The target was an HNH nuclease domain-containing protein from Hyphomicrobiales.

Target sequence: MDETTQRAVIEARRGQDRFRLNVETVEQPCRVTGVTDPRLLRASHIKPWRSCATSAERLGGNNGLLLCPNVDHLFDRGYISFHDDGRILVSPLVDATQIARLGISTAPQLNVVAFSARQATYLAFHRESVFLHGR

Starting binder: LERFQREFIEFAEAEHDRDDRLKAELFSLGDQIEDAARRGAPGAEQRDLIRRGHDVLVAIAQVHARINRAIKDVNAEARRRAAQ

Predicted complex (target, then binder):
Amino acid sequence: MDETTQRAVIEARRGQDRFRLNVETVEQPCRVTGVTDPRLLRASHIKPWRSCATSAERLGGNNGLLLCPNVDHLFDRGYISFHDDGRILVSPLVDATQIARLGISTAPQLNVVAFSARQATYLAFHRESVFLHGR
Amino acid sequence: LERFQREFIEFAEAEHDRDDRLKAELFSLGDQIEDAARRGAPGAEQRDLIRRGHDVLVAIAQVHARINRAIKDVNAEARRRAAQ
Repeated sequence: MDETTQRAVIEARRGQDRFRLNVETVEQPCRVTGVTDPRLLRASHIKPWRSCATSAERLGGNNGLLLCPNVDHLFDRGYISFHDDGRILVSPLVDATQIARLGISTAPQLNVVAFSARQATYLAFHRESVFLHGR
Repeated sequence: LERFQREFIEFAEAEHDRDDRLKAELFSLGDQIEDAARRGAPGAEQRDLIRRGHDVLVAIAQVHARINRAIKDVNAEARRRAAQ
């Protein structure tokens, strides 16, 4: 077993802490729920960690959102995404009544904020390669 | 939902659950590797932790490959059916 493996394992753990700090400089509050309490928010990769080619992508704050855990779960698994203008995109593979029971509204959101150009590049990847289109 | 979508969801949910467990194990191993180094643990212990970390990294890559392929396939099938 080599030093490259040791570094990769250690950096995966350390990278999560750094990523969150970087996202906090770009994103707050949760775009879906409006929650601001950082104890209730997770840093979520837009372009998934598994799909990133570089450390800049894996650690960059423009590749992240701060989301409540149930929103993060849906986003990470492709049940939701976002348009560049900030509006939520919901997969037809998800029952809308279950989404509503989670307290997540699919109606126009108050204070919808557009993504920056740098964020939008990652979001295009998410819509194309992560989001479950269904039609 | 159509059958192919239900089958995809069942598969993907299981793979995402496995990914969650593997990531938790990877982060725990990263902490253990740093702790073992700080303690000056026996070399065999340190090598074992690194070996286990390697195995988890490989497993994660395999899960991600399967998830990525499945998402691509289900989205392509949905688009094909919508175009008919």

Every structure and every effect on binding here came from computational prediction, and none was measured.

## Design 1: F27Q/R79I

We begin with a pair of replacements, F27Q/R79I. The binder's Phe27 lay against the target's Ala12, Arg13 and Gln16, and its Arg79 formed a salt bridge with the target's Glu128. Predicted affinity went down, so the starting binder remained the current lead.

Gln27 reached only Arg13, and Ile79 found no lasting partner. Losing the broad aromatic surface, the charge pair or both could have been responsible.

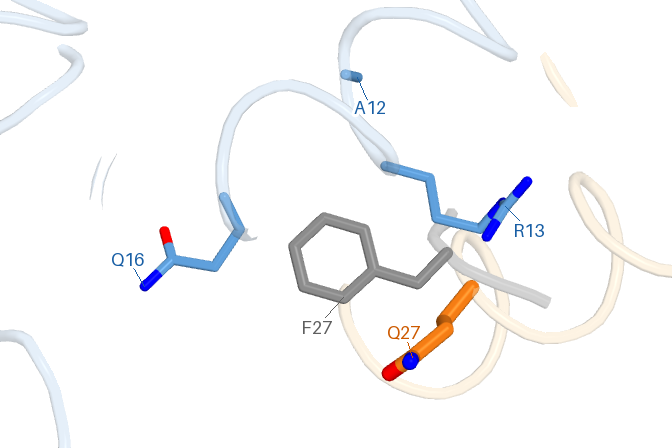
F27Q is shown beside the target's Ala12, Arg13 and Gln16, with the old side chain in gray, the new one in orange and target residues in blue. In every panel, a dashed line is a polar contact in that particular model; the text goes by what most predictions agree on, which may be fewer bonds.

## Design 2: H64V

On the binder's second helix, H64V replaced a histidine resting against the target's Arg50. This variant was predicted to be a weaker binder than the current lead and was dropped.

Val64 still touched Arg50, but the binder's Leu57, Ile71 and Asn75 all lost contacts. A short, nonpolar side chain with little liking for helices may have seated this helix less well.

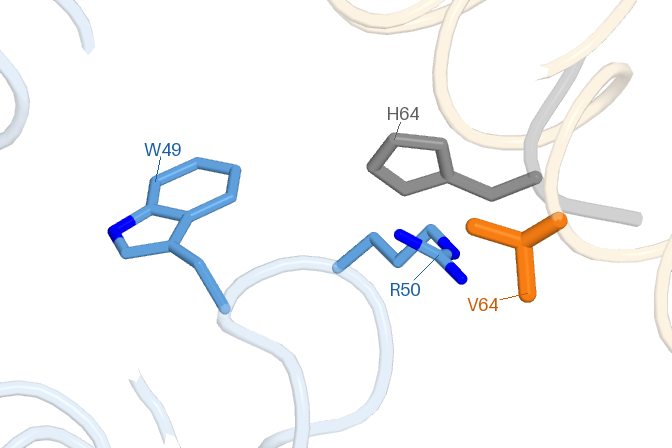
H64V is shown with the target's Trp49 and Arg50.

## Design 3: F27S/H54L

F27S/H54L changed the binder's Phe27 again, along with His54, which touched the target's Met1 and Thr5. Under these replacements, modelled affinity moved downward, and neither was kept.

Ser27 only grazed Arg13, while Leu54 held Thr5 but let go of Met1. Both positions covered less of the target's first helix and its tip, which probably explained the decline.

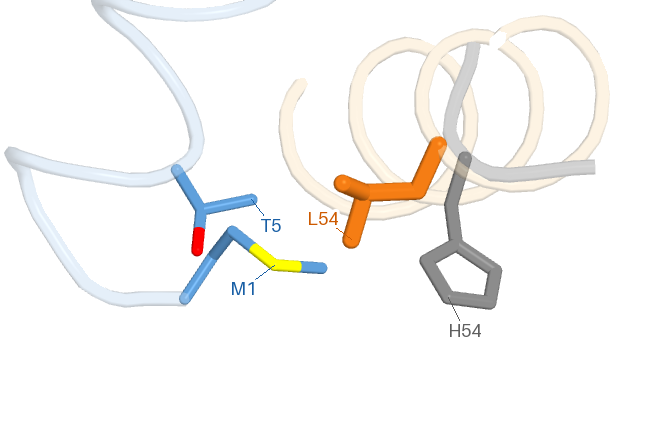
H54L is shown with the target's Met1 and Thr5.

## Design 4: E13S

Now consider the binder's Glu13, on its first helix. It packed against the target's Arg77, formed a salt bridge with it and hydrogen-bonded to Tyr79. For E13S, the affinity prediction came back lower, and the current lead stood.

Ser13 merely brushed Arg77. Serine is short and uncharged, so it presumably could neither reach Tyr79 nor complement the arginine.

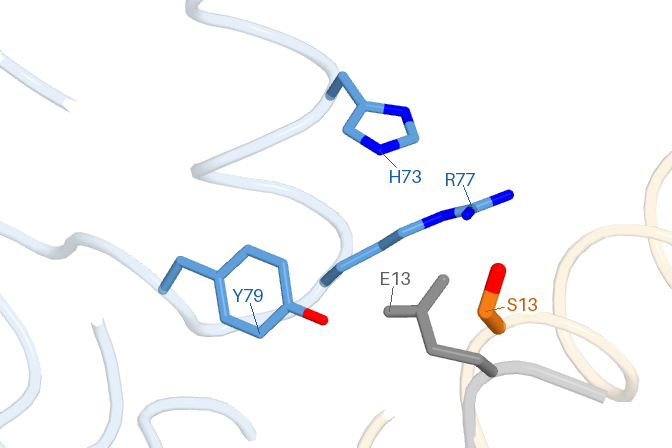
E13S is shown with the target's His73, Arg77 and Tyr79.

## Design 5: E13I/G30N

E13I/G30N put a hydrophobic residue in place of that same glutamate and added a side chain at the binder's Gly30, which skimmed the target's Val9. The variant was expected to bind more weakly than the current lead and was set aside.

Ile13 made no stable contact, and Asn30 sat only loosely by Val9 and Arg13. The binder's Asp17 also lost its salt bridge to Arg77. Poorer charge pairing was a likely cause, though Asn30 may have contributed.

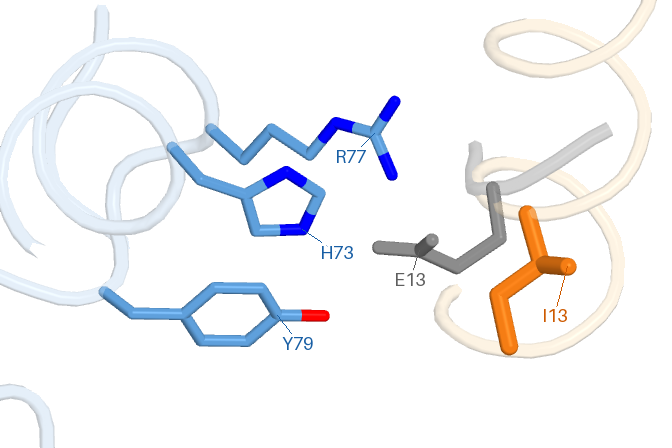
E13I is shown with the target's His73, Arg77 and Tyr79.

## Design 6: D20E/I33M

Next came two conservative replacements, D20E/I33M. The binder's Asp20 was salt-bridged to the target's Arg77, and Ile33 nestled against the target's Gln6, Val9 and Ile10. Predicted affinity moved upward, and this design became the current lead.

Glu20 and Met33 kept the same partners, while the binder's Leu26 and His54 each gave up some packing, so the contacts did not explain the gain. Longer, more flexible side chains may have fitted more comfortably, but neither could be credited alone.

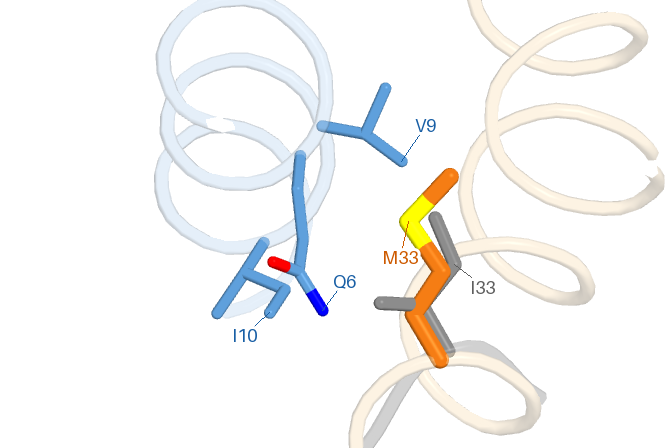
I33M is shown with the target's Gln6, Val9 and Ile10.

## Design 7: I71P

I71P introduced proline into the binder's second helix, where Ile71 leaned on the target's Leu132. The affinity prediction was essentially flat, and the current lead kept its isoleucine.

Pro71 touched both Val130 and Leu132. Elsewhere, the binder gained hydrogen bonds to the target's His73 and the Leu93 backbone, but lost packing on Leu93 and the salt bridge from its own Asp17. Proline usually strains a helix; here the gains and losses may have cancelled.

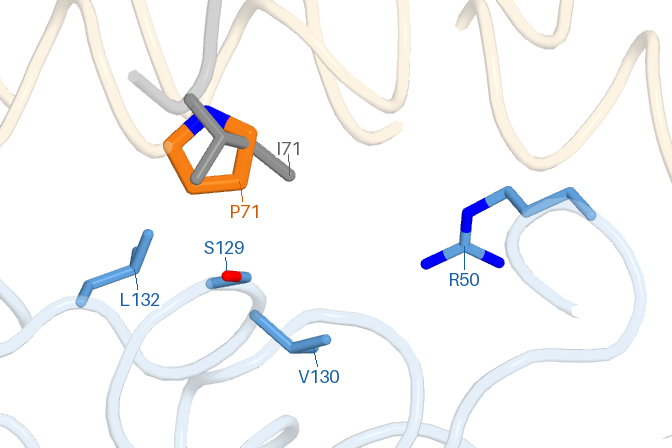
I71P is shown with the target's Arg50, Ser129, Val130 and Leu132.

## Design 8: L26I

L26I exchanged one isomer for another at the binder's Leu26, which packed against the target's Val9. The variant was a weaker binder than the current lead in the model, so leucine stayed.

Ile26 still met Val9, but the binder's Asp31 stopped packing against Arg13, and Met33 slipped off Ile10. Branching closer to the backbone may have nudged this stretch of helix out of place.

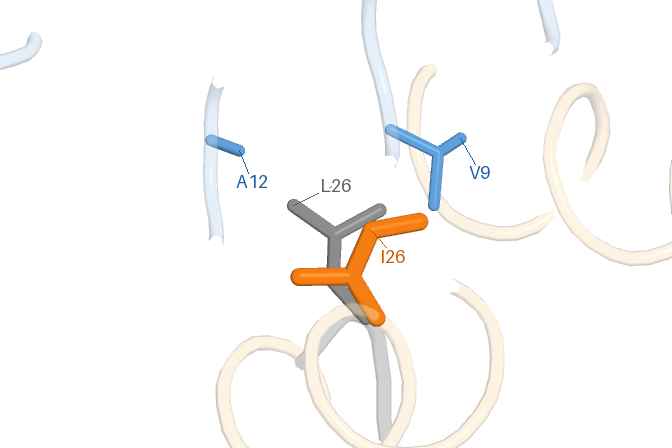
L26I is shown with the target's Val9 and Ala12.

## Design 9: F27E/D31E

F27E/D31E changed two binder residues facing the target's Arg13. Phe27 covered it along with Ala12 and Gln16, while Asp31 packed against it and paired with its charge. Computed affinity moved downward, and the pair was discarded.

Glu27 formed its own salt bridge with Arg13, as did the binder's Glu34, but Ala12 and Gln16 lost the ring's cover and Glu31 hardly made contact. New charge pairs apparently could not make up for what was lost.

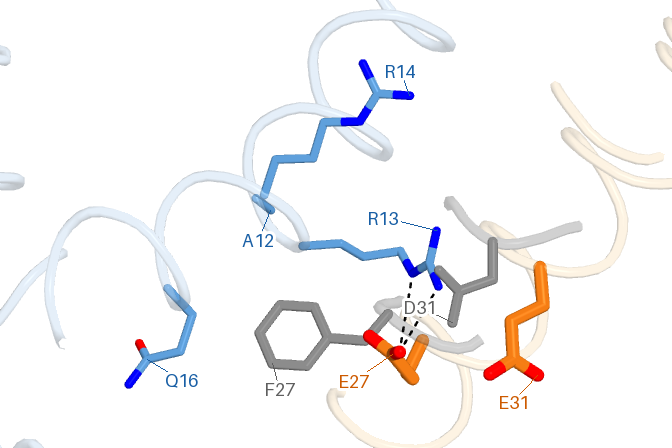
F27E/D31E is shown with the target's Ala12, Arg13, Arg14 and Gln16.

## Design 10: F8I

Near the binder's N-terminus, F8I replaced a phenylalanine that touched the target's Leu132. Predicted affinity came back about level, leaving the current lead in place.

Ile8 had no consistent contact with the target. That suggested this particular ring contributed little.

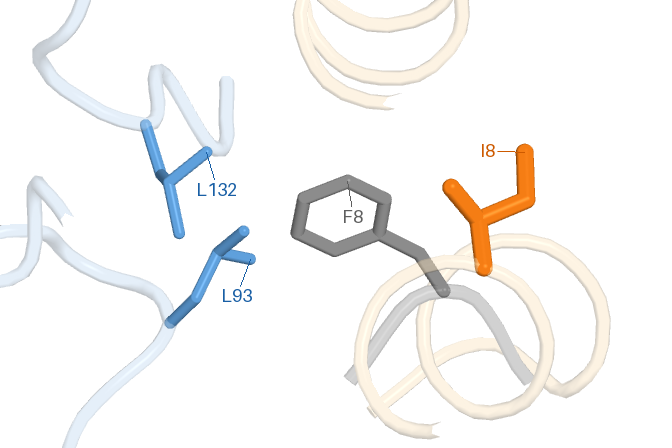
F8I is shown with the target's Leu93 and Leu132.

## Design 11: E13R/M33L

E13R/M33L reversed the charge of the binder's Glu13, the partner of the target's Arg77 and Tyr79. It also replaced Met33, which spanned the target's Gln6, Val9 and Ile10. This variant was predicted to bind far more weakly than the current lead and went no further.

The binder's new Arg13 scarcely touched Arg77, and Leu33 retained only Ile10. Putting a positive charge near an arginine while thinning the packing at another site probably compounded the damage.

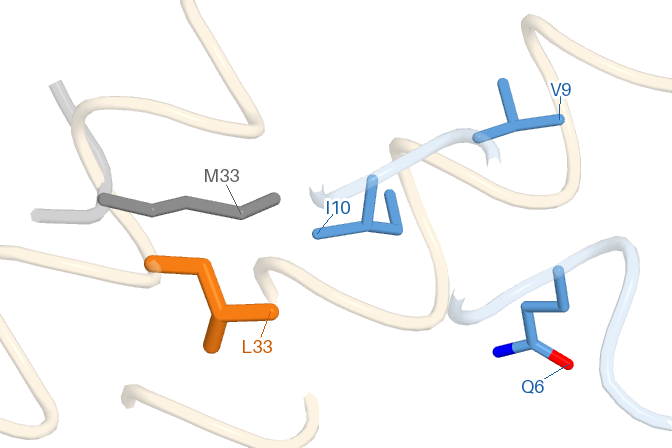
M33L is shown with the target's Gln6, Val9 and Ile10.

## Design 12: G30T/D31S

G30T/D31S altered neighbors on the binder's first helix. Gly30 lightly touched the target's Val9 and Ile10, and Asp31 was salt-bridged to Arg13. Modelled affinity moved downward, so the current lead was unchanged.

Thr30 packed against Val9 and Arg13, but Ser31 lost the salt bridge, which the binder's Glu34 picked up. Meanwhile, Phe27 came away from Ala12 and Gln16, and Met33 from Gln6. Added bulk at position 30 may have pushed the helices apart, although the missing aspartate could also have mattered.

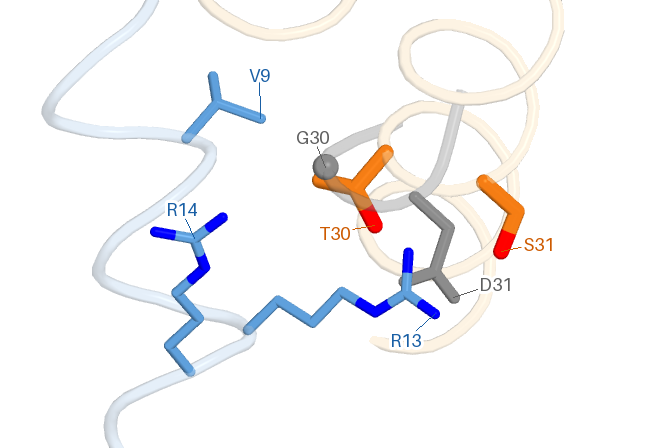
G30T/D31S is shown with the target's Val9, Arg13 and Arg14.

## Design 13: V74H

Toward the end of the binder's second helix, Val74 only just reached the target's Leu132. With V74H, the affinity prediction came back higher, and this design took over as the current lead.

His74 packed against the target's Leu93 and hydrogen-bonded to the His133 backbone. Salt bridges also appeared from the binder's Glu2 to Arg135 and from its Arg79 to Glu128. A larger ring with a polar edge likely suited loops offering both hydrophobic side chains and exposed backbone.

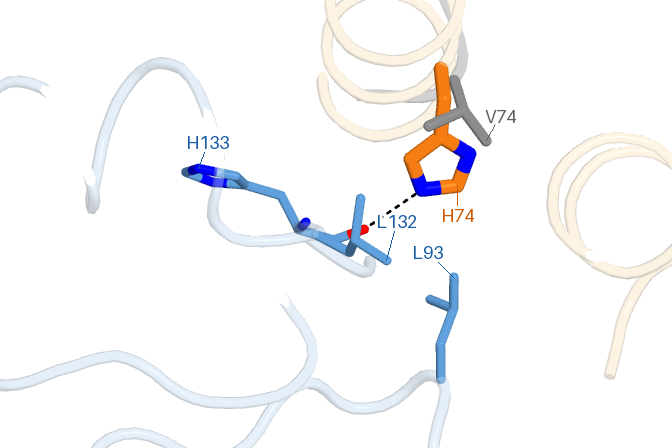
V74H is shown with the target's Leu93, Leu132 and His133.

## Design 14: H16F/E20D

H16F/E20D brought us back to the target's Arg77, which the binder's His16 packed against and Glu20 salt-bridged. The variant was predicted to be a stronger binder than the current lead and replaced it.

Phe16 and the restored Asp20 kept those same interactions, and the contacts showed no obvious gain. A phenyl ring can make a favorable cation–π interaction with arginine, but the shorter acid might equally have helped.

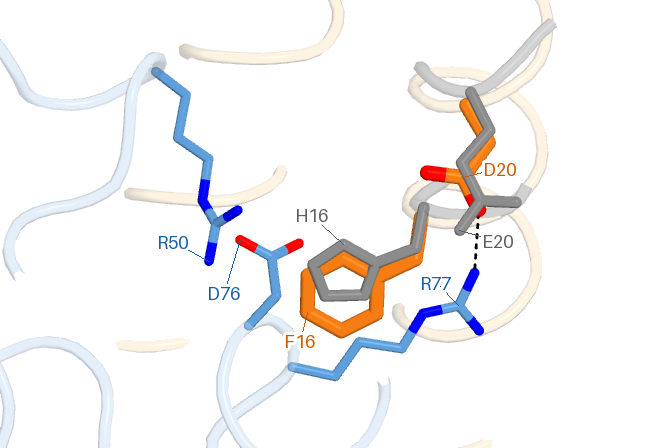
H16F/E20D is shown with the target's Arg50, Asp76 and Arg77.

## Design 15: H64E/H74Y

H64E/H74Y replaced two binder histidines. His64 lay against the target's Trp49 and Arg50, while His74 touched Leu93 and bonded to the His133 backbone. Computed affinity did not move appreciably, and both histidines stayed.

Glu64 kept Arg50 but lost Trp49. Tyr74 preserved the histidine's contacts and added Leu132. Either both positions tolerated these polar alternatives, or a gain at one offset a loss at the other.

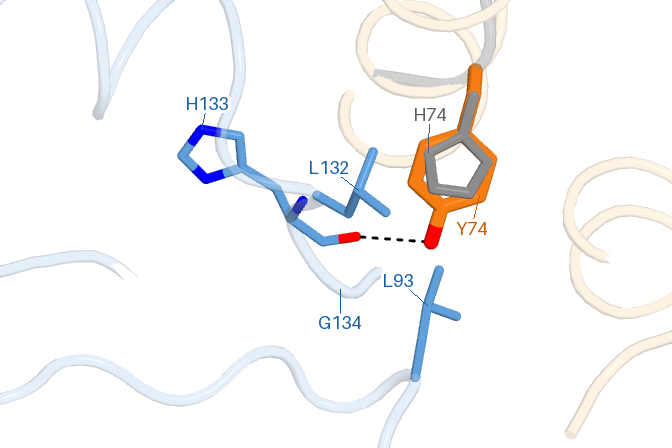
H74Y is shown with the target's Leu93, Leu132, His133 and Gly134.

## Design 16: F16K/D20S

F16K/D20S removed the binder's ring and one of its acids from around the target's Arg77. The affinity prediction fell sharply, and the current lead held.

Lys16 still packed against Arg77 and hydrogen-bonded to its backbone, but brought a positive charge close to the target's Arg50. Ser20 made only glancing contact. Repulsion and the lost salt bridge probably outweighed the new hydrogen bond.

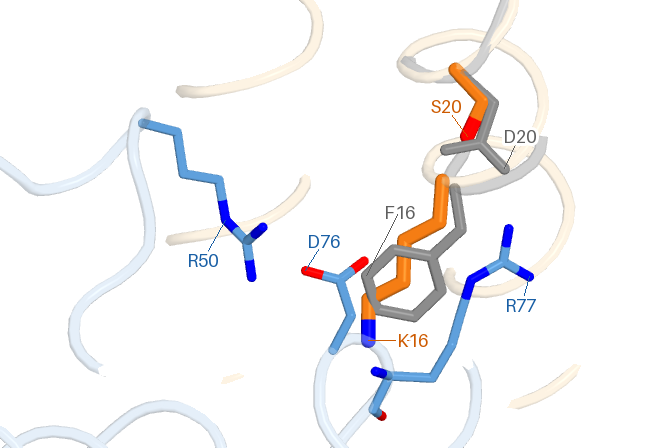
F16K/D20S is shown with the target's Arg50, Asp76 and Arg77.

## Design 17: M33L

Here M33L was made alone, at the binder position lying across the target's Gln6, Val9 and Ile10. This variant was expected to be a weaker binder than the current lead, so methionine was retained.

Leu33 again touched only Ile10, and the binder's Leu57 lost Val9. Leucine's shape seemed unable to span a patch that both isoleucine and methionine had covered. The milder drop suggested that E13R had added to the loss in design 11.

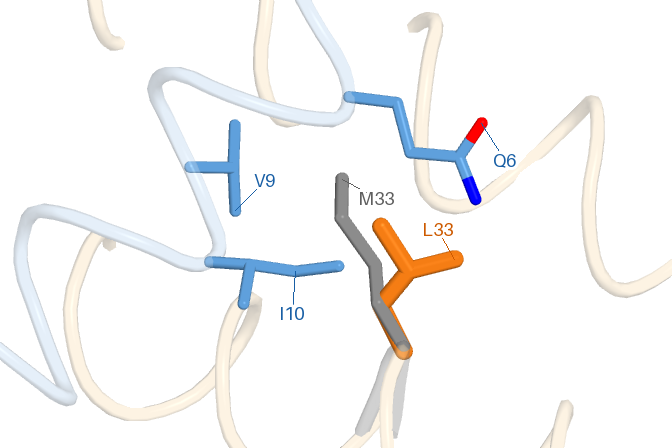
M33L is shown with the target's Gln6, Val9 and Ile10.

## Design 18: N75D

N75D turned an amide into an acid. The binder's Asn75 packed against the target's His133 and hydrogen-bonded to the backbone of Phe131 and His133. Predicted affinity moved steeply downward, and the replacement was rejected.

Asp75 held no stable contact, and the binder's Ile67, Ile71 and His74 lost packing too. Asparagine can both donate and accept hydrogen bonds, whereas charged aspartate only accepts. Losing the donor probably loosened this whole end of the interface.

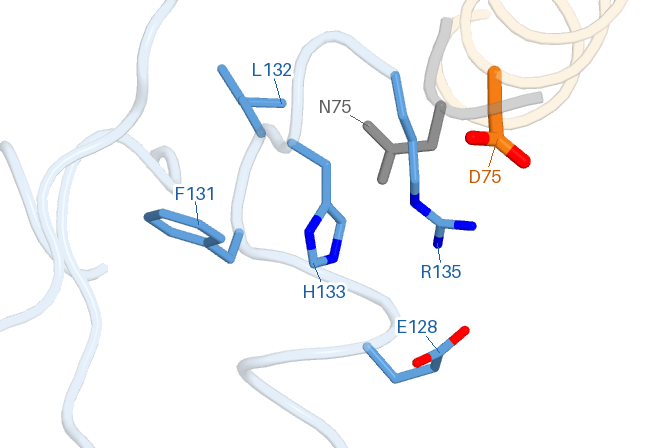
N75D is shown with the target's Glu128, Phe131, Leu132, His133 and Arg135.

## What the target wanted

The best overall was design 14, carrying H16F/I33M/V74H, with position 20 back at its original aspartate. It was predicted to bind far better than the starting binder, with a confidently modelled interface.

Final binder: LERFQREFIEFAEAEFDRDDRLKAELFSLGDQMEDAARRGAPGAEQRDLIRRGHDVLVAIAQVHARINRAIKDHNAEARRRAAQ

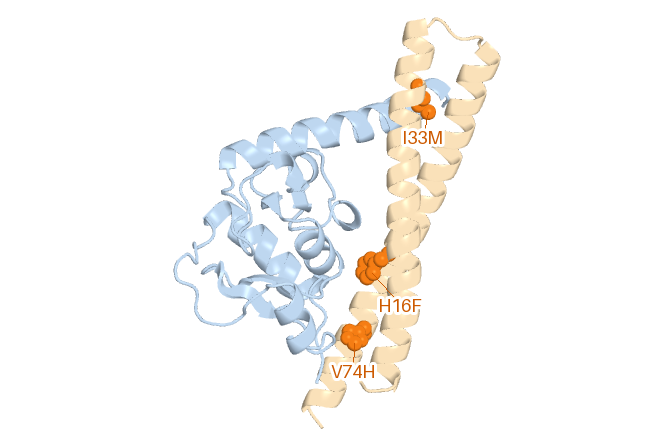
The whole final complex is shown with the target in pale blue, the binder in pale orange and side chains that differ from the start as orange spheres.

Around the target's Arg77, the predictions favored acids at binder positions 13, 17 and 20, with a ring at 16. Glu13 also engaged the target's Tyr79. Designs that removed these acids or brought in positive charge fared worse.

Along the target's first helix, they favored closely fitted packing from the binder's Leu26, Phe27 and Met33, with Asp31 paired to the target's Arg13. Isoleucine at 26 and leucine at 33 were choices to avoid. So, more tentatively, were losing the ring at 27, replacing Asp31 and enlarging Gly30, which were tested only in pairs.

At the target's C-terminal loop, they favored the binder's Asn75 for backbone hydrogen bonds, and beside it a ring capable of hydrogen bonding at 74. Near the target's Arg50, histidine at 64 was preferred to valine, while positions 8 and 71 tolerated the replacements tried. The costliest single replacement in the predictions, and the clearest one to avoid, was aspartate at 75.